User: Here are a target, the bacterial enamine deaminase RidA, and an 81-residue minibinder.

Target: MRIKQINPAALYDGAPFGMSQATVDSGSGLVFVSGQVDWDTNYQVKHDSIEAQAESALQNLLTVLDAAGSSAGNVLQLRVYVRGELGDYMETLAPMMSKYFGASRPALTGIGVASLASPQTLIEIEAVARVCDE

Starting design: SLEERIDELARRALEAAEKTPHDILRFMVSYLVANREGGDFEAVLKAVKRFKPKDEKEREVIDLLIEFAEAIVELQRRRRQ

In silico complex, binder last:
């Protein structure tokens, strides 16, 4: 199939919502990653702080990228959504983003929003990536 | 009829979901009931079976969703014949 659905068992299953954790276009090698959040496999938020939720979401992102044949270094674009005022979280989030992506410097958008996947969700991270070269 | 059973399961699942504080589970039930004519209910069934209910209220919802998804899969099978 030209489009592969990526759904690692370590993460929640999006099928009940009509979604996959990522899709891969085999022709172009592009990977489209659904927004990653701090949910367990029962769709519940695990942590209270944005720092802990961001770390969880970033680890989930790495899991999805690996399952898709990609990696942090192959991320082309990131979108980071926070509930509320983005500037309030920059001192916390900037070092975390540098830890995972500082060397690659992907395209990046940060956005403050009114709501996310669940009332307790403070941050969501989506990505577009490419599969690793052979 | 199978259609009538699906309607009854939907009604019971919505009622059961209202009793649980798990807001994503409540949303999931509403979404699945609204989209029962579309979607991949074989994949839905597999996902719902992975859910680990923490109490009897969640177990009731999950049991109803399994029956609901199974009935839809059976209806889809009959329509292909």
């Amino acid at each position: 199939m030209r489009i592969k659905q990526i759904n690692p068992a370590a993460l929640y299953d999006g099928a009940p919502f009509g979604m996959s954790q990522a899709t891969v276009d085999s022709g172009s090698g592009l990977v489209f990653v659904s927004g990653q959040v701090d949910w367990d496999t029962n769709y519940q938020v695990k942590h209270d702080s944005i720092e802990a939720q961001a770390e969880s979401a970033l680890q989930n992102l790495l899991t999805v990228l690996d399952a898709a044949g990609s990696s942090a270094g192959n991320v082309l674009q990131l979108r980071v959504y926070v509930r509320g005022e983005l500037g309030d979280y920059m001192e916390t989030l900037a070092p975390m983003m540098s830890k995972y992506f500082g060397a690659s410097r992907p395209a990046l958008t940060g956005i403050g929003v009114a709501s996310l996947a669940s009332p307790q969700t403070l941050i969501e991270i989506e990505a577009v990536a490419r599969v690793c070269d052979e | 009829s199978l259609e009538e059973r699906i309607d009854e399961l939907a009604r019971r699942a919505l009622e059961a979901a209202e009793k649980t504080p798990h807001d994503i589970l409540r949303f999931m039930v509403s979404y699945l009931v609204a989209n029962r004519e579309g979607g991949d209910f074989e994949a839905v069934l597999k996902a719902v079976k992975r859910f680990k209910p923490k109490d009897e209220k969640e177990r009731e919802v999950i049991d109803l969703l399994i029956e609901f998804a199974e009935a839809i899969v059976e209806l889809q099978r009959r329509r292909r014949q």

How does the binder sit?

Expert: All structures and binding effects here come from computation, not measurement. The binder rests against target loops. Its second helix lays Ile24, Phe27, Met28, Tyr31 and Leu32 over a patch formed mainly by the target's Pro16, Phe17, Trp39 and Tyr43. From the third helix, Ala47 touches target Asp13 and Pro16, while Arg50 forms a salt bridge with Asp13 and hydrogen bonds to the backbone of Ala9 and Leu11. Binder loop residues His22, Phe51 and Lys52 meet the target's Asn42 to Gln44. This design is the baseline until a variant beats it.

User: Rate Phe27 to Tyr with Phe51 to Lys as changes to the binder.

Expert: Very harmful, the prediction says, with no reliable docking. Phe27 originally lies against target Phe17, and Phe51 against Asn42 and Tyr43. Adding a hydroxyl and a charge may spoil these largely nonpolar contacts, though neither change is tested alone.

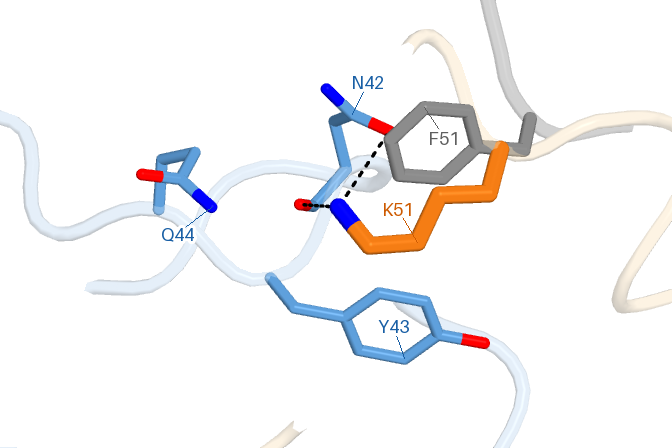
Phe51 to Lys near target Asn42, Tyr43 and Gln44, with the old side chain gray, the new one orange and target residues blue. These views use one predicted model apiece and draw its polar contacts as dashes; the text follows the consensus of the predictions, so the two can differ.

User: What do Asp23 to Arg, Tyr31 to Leu, Arg50 to Met and Phe51 to Tyr do to affinity?

Expert: They leave predicted affinity about the same. Arg23 settles against target Pro119, which Asp23 only grazes, and Tyr51 keeps the phenylalanine's contacts. Leu31 retains target Phe17 but loses Pro16, Met50 gives up the salt bridge and hydrogen bonds, and binder Ile24 leaves Ser118. Gains may offset losses, but Arg50 appears dispensable in this combination.

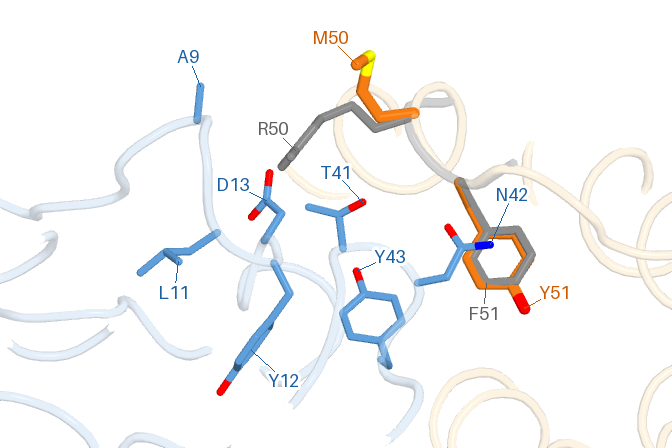
Arg50 to Met and Phe51 to Tyr near target Ala9, Leu11, Asp13, Asn42 and Tyr43.

User: Does the variant with Ser30 to Lys and Glu67 to Arg bind more tightly than the baseline?

Expert: No, about as tightly in the prediction. Neither position, in the second and fourth helices, holds a contact with the target before or after, which may be why the added positive charge matters little.

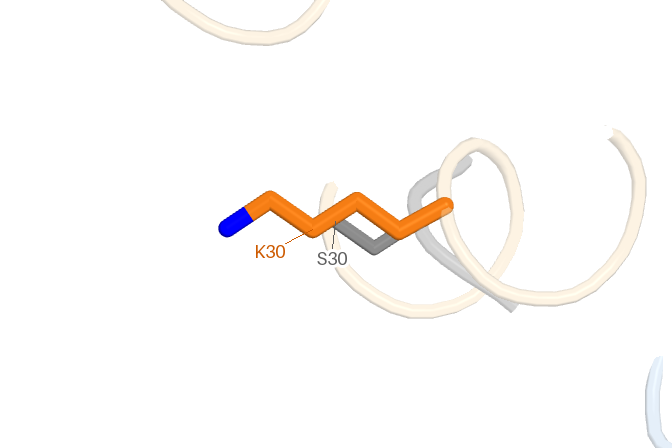
Ser30 to Lys, with no target residue close enough to draw.

User: How do Asp23 to Ile and Arg50 to Phe alter recognition of the target?

Expert: Predicted recognition worsens sharply, leaving no dependable binding arrangement. Phenylalanine cannot make Arg50's bonds, but neither can the tolerated methionine. The rigid ring may fit poorly, or the branched Ile23 may be responsible.

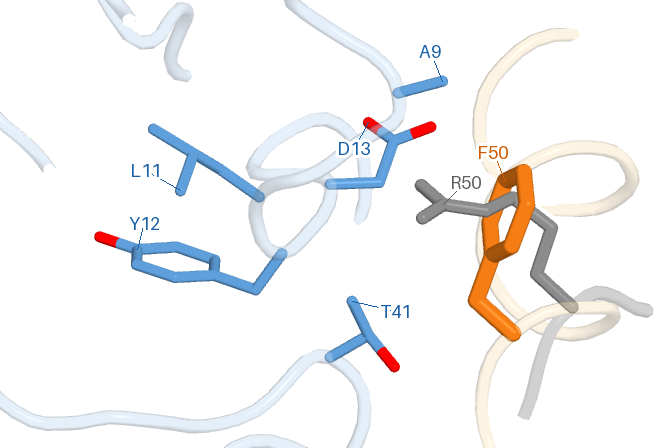
Arg50 to Phe near target Ala9, Leu11 and Asp13, with the variant laid onto the earlier design's pose.

User: How does a variant with Leu32 to Ile, Arg50 to Asn, Phe51 to Trp and Lys52 to Asp fare?

Expert: It is predicted to fare far worse, and its placement is uncertain. The original residues touch target Pro16, Asp13, Asn42 and Tyr43, so much is disturbed at once. Asparagine may be too short to reach Asp13 and tryptophan too bulky beside Tyr43, but the causes cannot be separated.

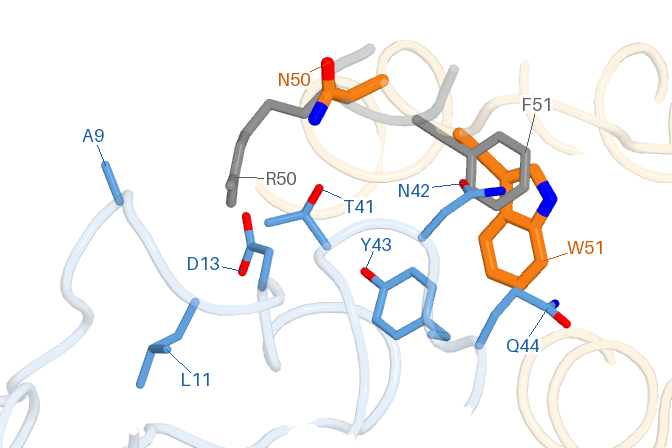
Arg50 to Asn and Phe51 to Trp near target Asp13, Asn42 and Tyr43.

User: How would you rate Phe27 to Leu with Phe51 to Val?

Expert: Beneficial, by prediction, so this becomes the baseline. Leu27 still meets target Phe17, and Val51 keeps Tyr43 while releasing Asn42. Binder Arg50 loses its bond to Leu11, but new hydrogen bonds join binder Asp23 to target Gln120 and binder Glu58 to target Gln44. The smaller hydrophobic side chains may let the binder settle so that these polar groups meet.

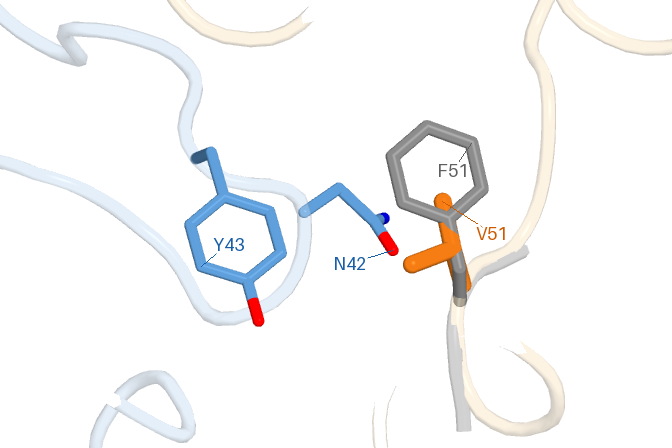
Phe51 to Val beside target Asn42 and Tyr43.

User: What happens to affinity with Leu27 to Phe, Ser30 to Ala, Lys54 to Arg and Val73 to Ile?

Expert: Predicted affinity falls steeply. Phe27 touches target Phe17 as leucine does, and Arg54 gains a hydrogen bond to target Gln44, which Lys54 only brushes. Positions 30 and 73 stay out of contact. However, the Asp23 and Glu58 hydrogen bonds vanish, as does Val51's contact with Tyr43. The returning ring may shift the binder, or Arg54 may displace Glu58.

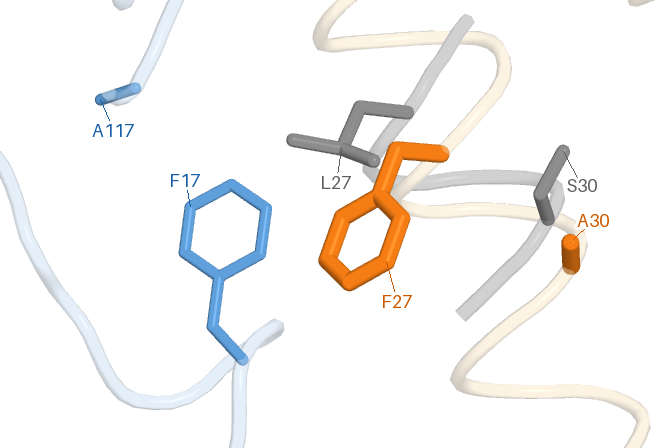
Leu27 to Phe and Ser30 to Ala, with target Phe17 and Ala117.

User: Is binding tighter with Leu27 to Tyr and Met28 to Ala?

Expert: No, it is predicted to be much weaker. Tyr27 still meets target Phe17, but Ala28 reaches only Pro16 and Phe17, whereas methionine also spans to Tyr43. Binder His22 loses its bond to Asn42 and its packing against Gln44, and Asp23 loses Gln120. Binder Tyr31 gains Gly18 and Arg50 regains Leu11, apparently too little to compensate.

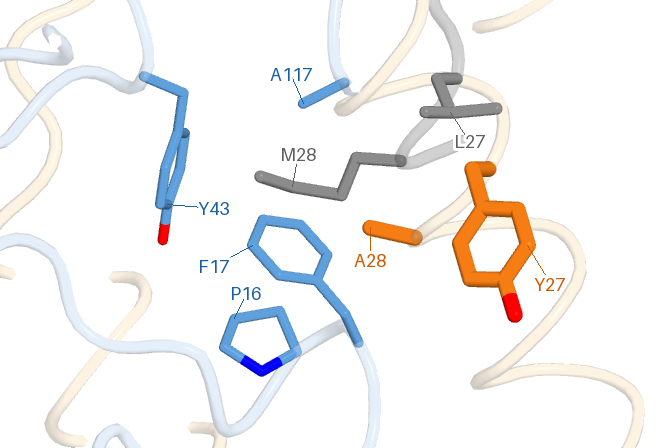
Met28 to Ala and Leu27 to Tyr near target Pro16, Phe17, Tyr43 and Ala117.

User: How does recognition respond to Ala47 to Thr with Lys52 to Met?

Expert: It deteriorates greatly in the prediction, with no trustworthy complex. Ala47 fits against target Asp13 and Pro16, where a branched side chain may lack room. Lys52 bonds to target Asn42 through its backbone, which methionine could also do, so crowding at 47 is the more tempting, though unproven, explanation.

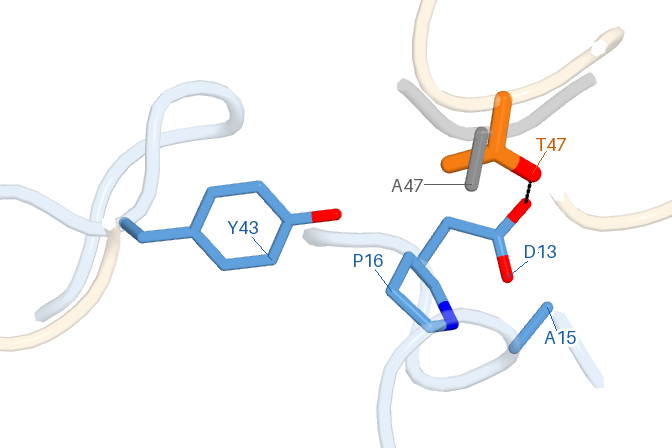
Ala47 to Thr near target Asp13, Ala15, Pro16 and Tyr43.

User: How do Ile24 to Met and Met28 to Val compare with the baseline?

Expert: Far worse, as modelled, and the binder finds no convincing position. Ile24 nestles among target Trp39, Tyr43 and Ser118, while Met28 links Pro16, Phe17 and Tyr43. Both replacements are hydrophobic, which suggests that shape and reach matter in this central patch.

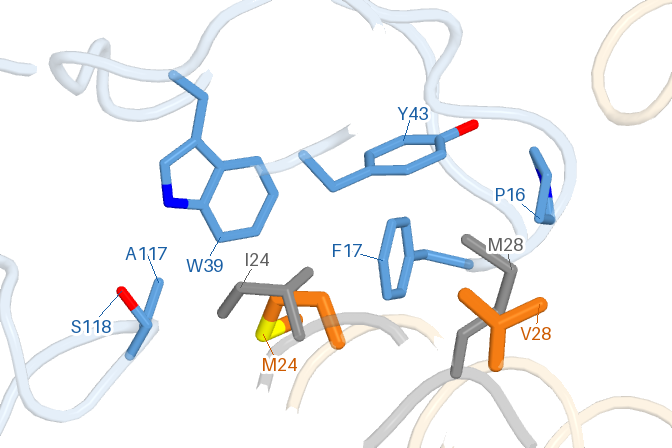
Ile24 to Met and Met28 to Val among target Pro16, Phe17, Trp39, Tyr43 and Ser118.

User: Rate Tyr31 to Thr together with Ala43 to Met.

Expert: Strongly harmful, going by the prediction. Tyr31 covers target Pro16 and Phe17, which the short threonine hardly reaches. Binder residue 43 only skims target Ala15 either way. Arg50 gains packing against Ala9, but Asp23 loses Gln120, Ile24 loses Ser118 and Val51 loses Tyr43. Uncovering the proline and phenylalanine plausibly loosens the wider interface.

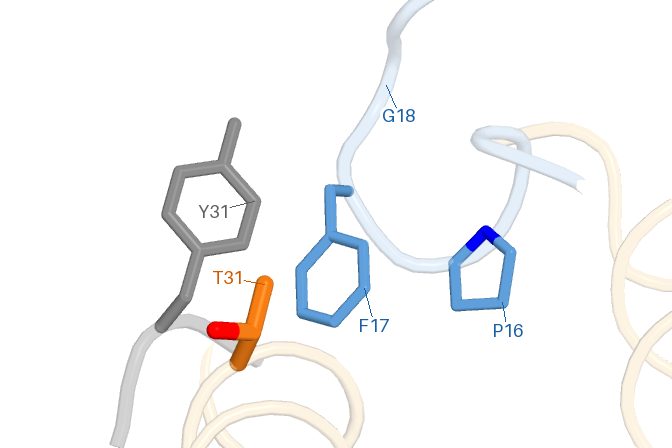
Tyr31 to Thr beside target Pro16, Phe17 and Gly18.

User: What do Lys19 to Arg and Tyr31 to Phe do to affinity?

Expert: They raise predicted affinity, and both carry forward. Phe31 keeps target Pro16 and Phe17 and adds Gly18, perhaps because the ring sits more snugly without its hydroxyl. Position 19, in the first helix, makes no lasting contact either way, so Phe31 is the likelier contributor, although it is not isolated.

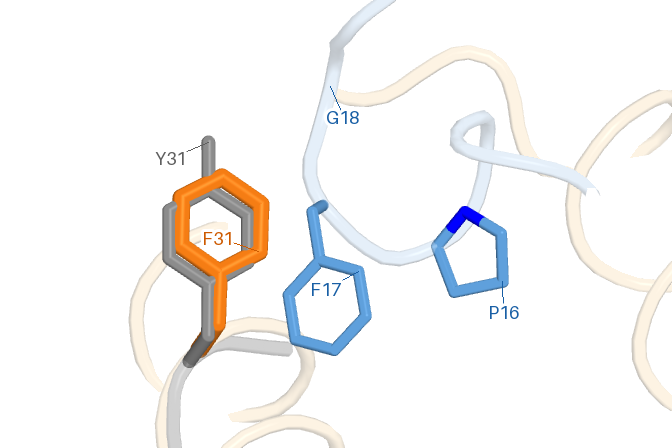
Tyr31 to Phe against target Pro16, Phe17 and Gly18.

User: Does a variant with Pro21 to Asp, Ser30 to Lys, Phe41 to Trp and Phe68 to Leu bind more tightly?

Expert: Yes, it is predicted to, and all four changes enter the baseline. None of these positions steadily touches the target before or after, so contacts do not explain the gain. An effect on the binder's own fold is possible.

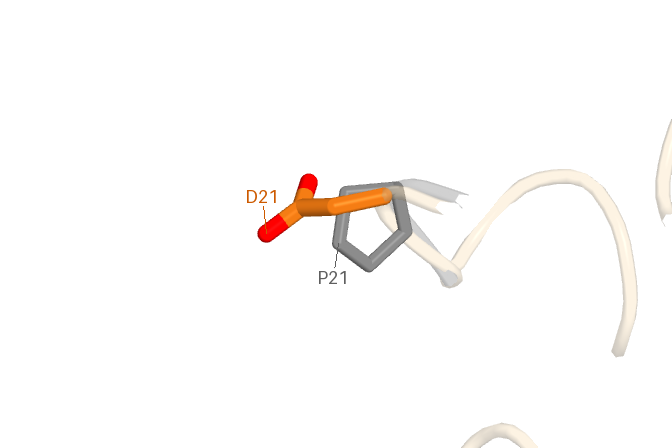
Pro21 to Asp, with no target residue within drawing range.

User: How do Val51 to Met and Lys54 to Asn affect recognition?

Expert: Predicted recognition worsens. Met51 keeps the contact with target Tyr43, and Asn54, like lysine, only grazes Gln44. Binder Arg50, however, loses its hydrogen bond to the Ala9 backbone, perhaps because the longer methionine nudges its neighbour.

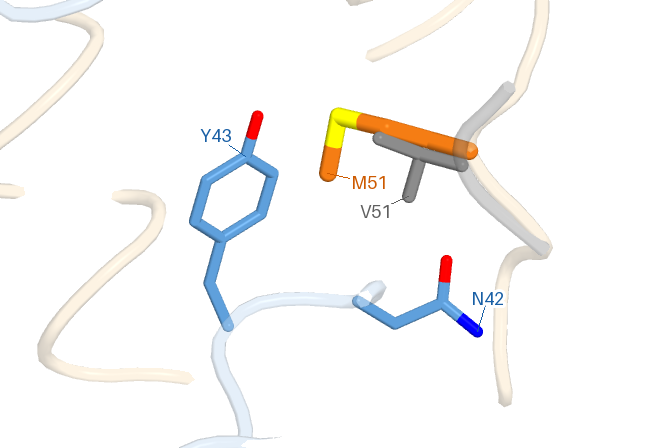
Val51 to Met beside target Asn42 and Tyr43.

User: How does the variant with Arg36 to Val and Glu56 to Asp fare?

Expert: About equally, by prediction, so the baseline stands. These positions, in a loop and the fourth helix, have no stable target contact with either the old or the new side chains.

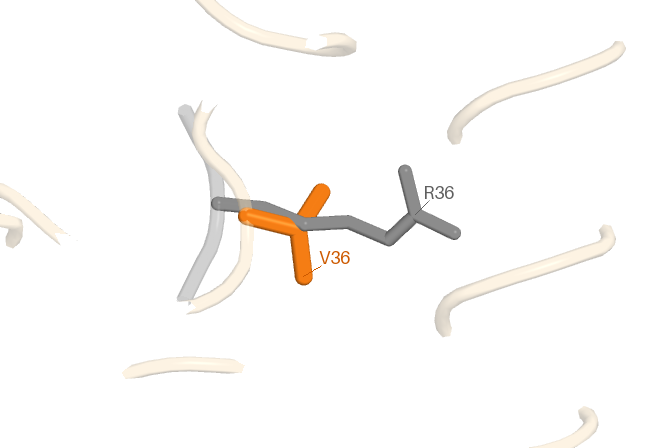
Arg36 to Val, with no target residue near enough to show.

User: What is your rating of Ile24 to Leu with Ala47 to Arg?

Expert: Very harmful, the prediction indicates, with no credible docking. Leucine branches differently from isoleucine and may fit poorly among target Trp39, Tyr43 and Ser118. Arginine could in principle pair with target Asp13, but the space Ala47 occupies beside it and Pro16 is probably too tight. Either change could be responsible.

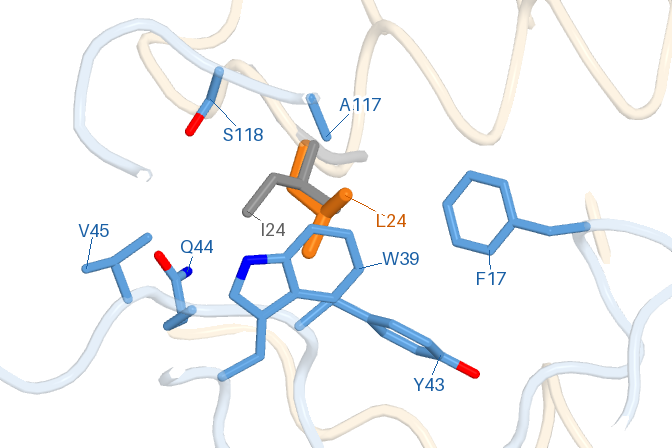
Ile24 to Leu near target Trp39, Tyr43 and Ser118, with the variant laid onto the earlier design's pose.

User: Which design is best overall?

Expert: The one combining Lys19 to Arg, Pro21 to Asp, Phe27 to Leu, Ser30 to Lys, Tyr31 to Phe, Phe41 to Trp, Phe51 to Val and Phe68 to Leu. Its predicted binding is far better than the starting design's, with a confidently modelled interface.

Final design: SLEERIDELARRALEAAERTDHDILRLMVKFLVANREGGDWEAVLKAVKRVKPKDEKEREVIDLLIELAEAIVELQRRRRQ

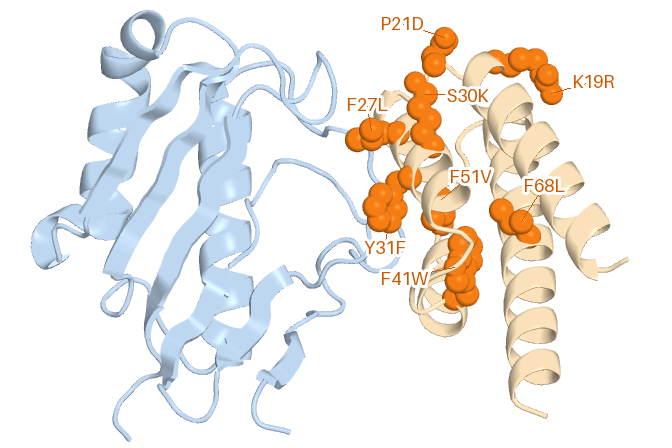
The final complex, with the target pale blue, the binder pale orange and side chains that differ from the start as orange spheres.

User: What does this target want from a binder?

Expert: The predictions favor closely fitted hydrophobic side chains: Ile24 against target Trp39, Tyr43 and Ser118, Leu27 against Phe17 and Ala117, Met28 reaching from Pro16 to Tyr43, and Phe31 covering Pro16 to Gly18. Leu32 and a small Ala47 flank target Pro16, and a compact Val51 meets Tyr43.

Around these, they favor polar links from binder His22 to target Asn42 and Gln44, Asp23 to Gln120, Glu58 to Gln44, the Lys52 backbone to Asn42, and Arg50 to Asp13 and Ala9, although Arg50 is replaceable in one combination.

They disfavor reshaping Ile24, shortening Met28, enlarging Ala47, or placing tyrosine at 27, threonine at 31, or lysine or tryptophan at 51. Every variant combines changes, so each of these preferences is an inference.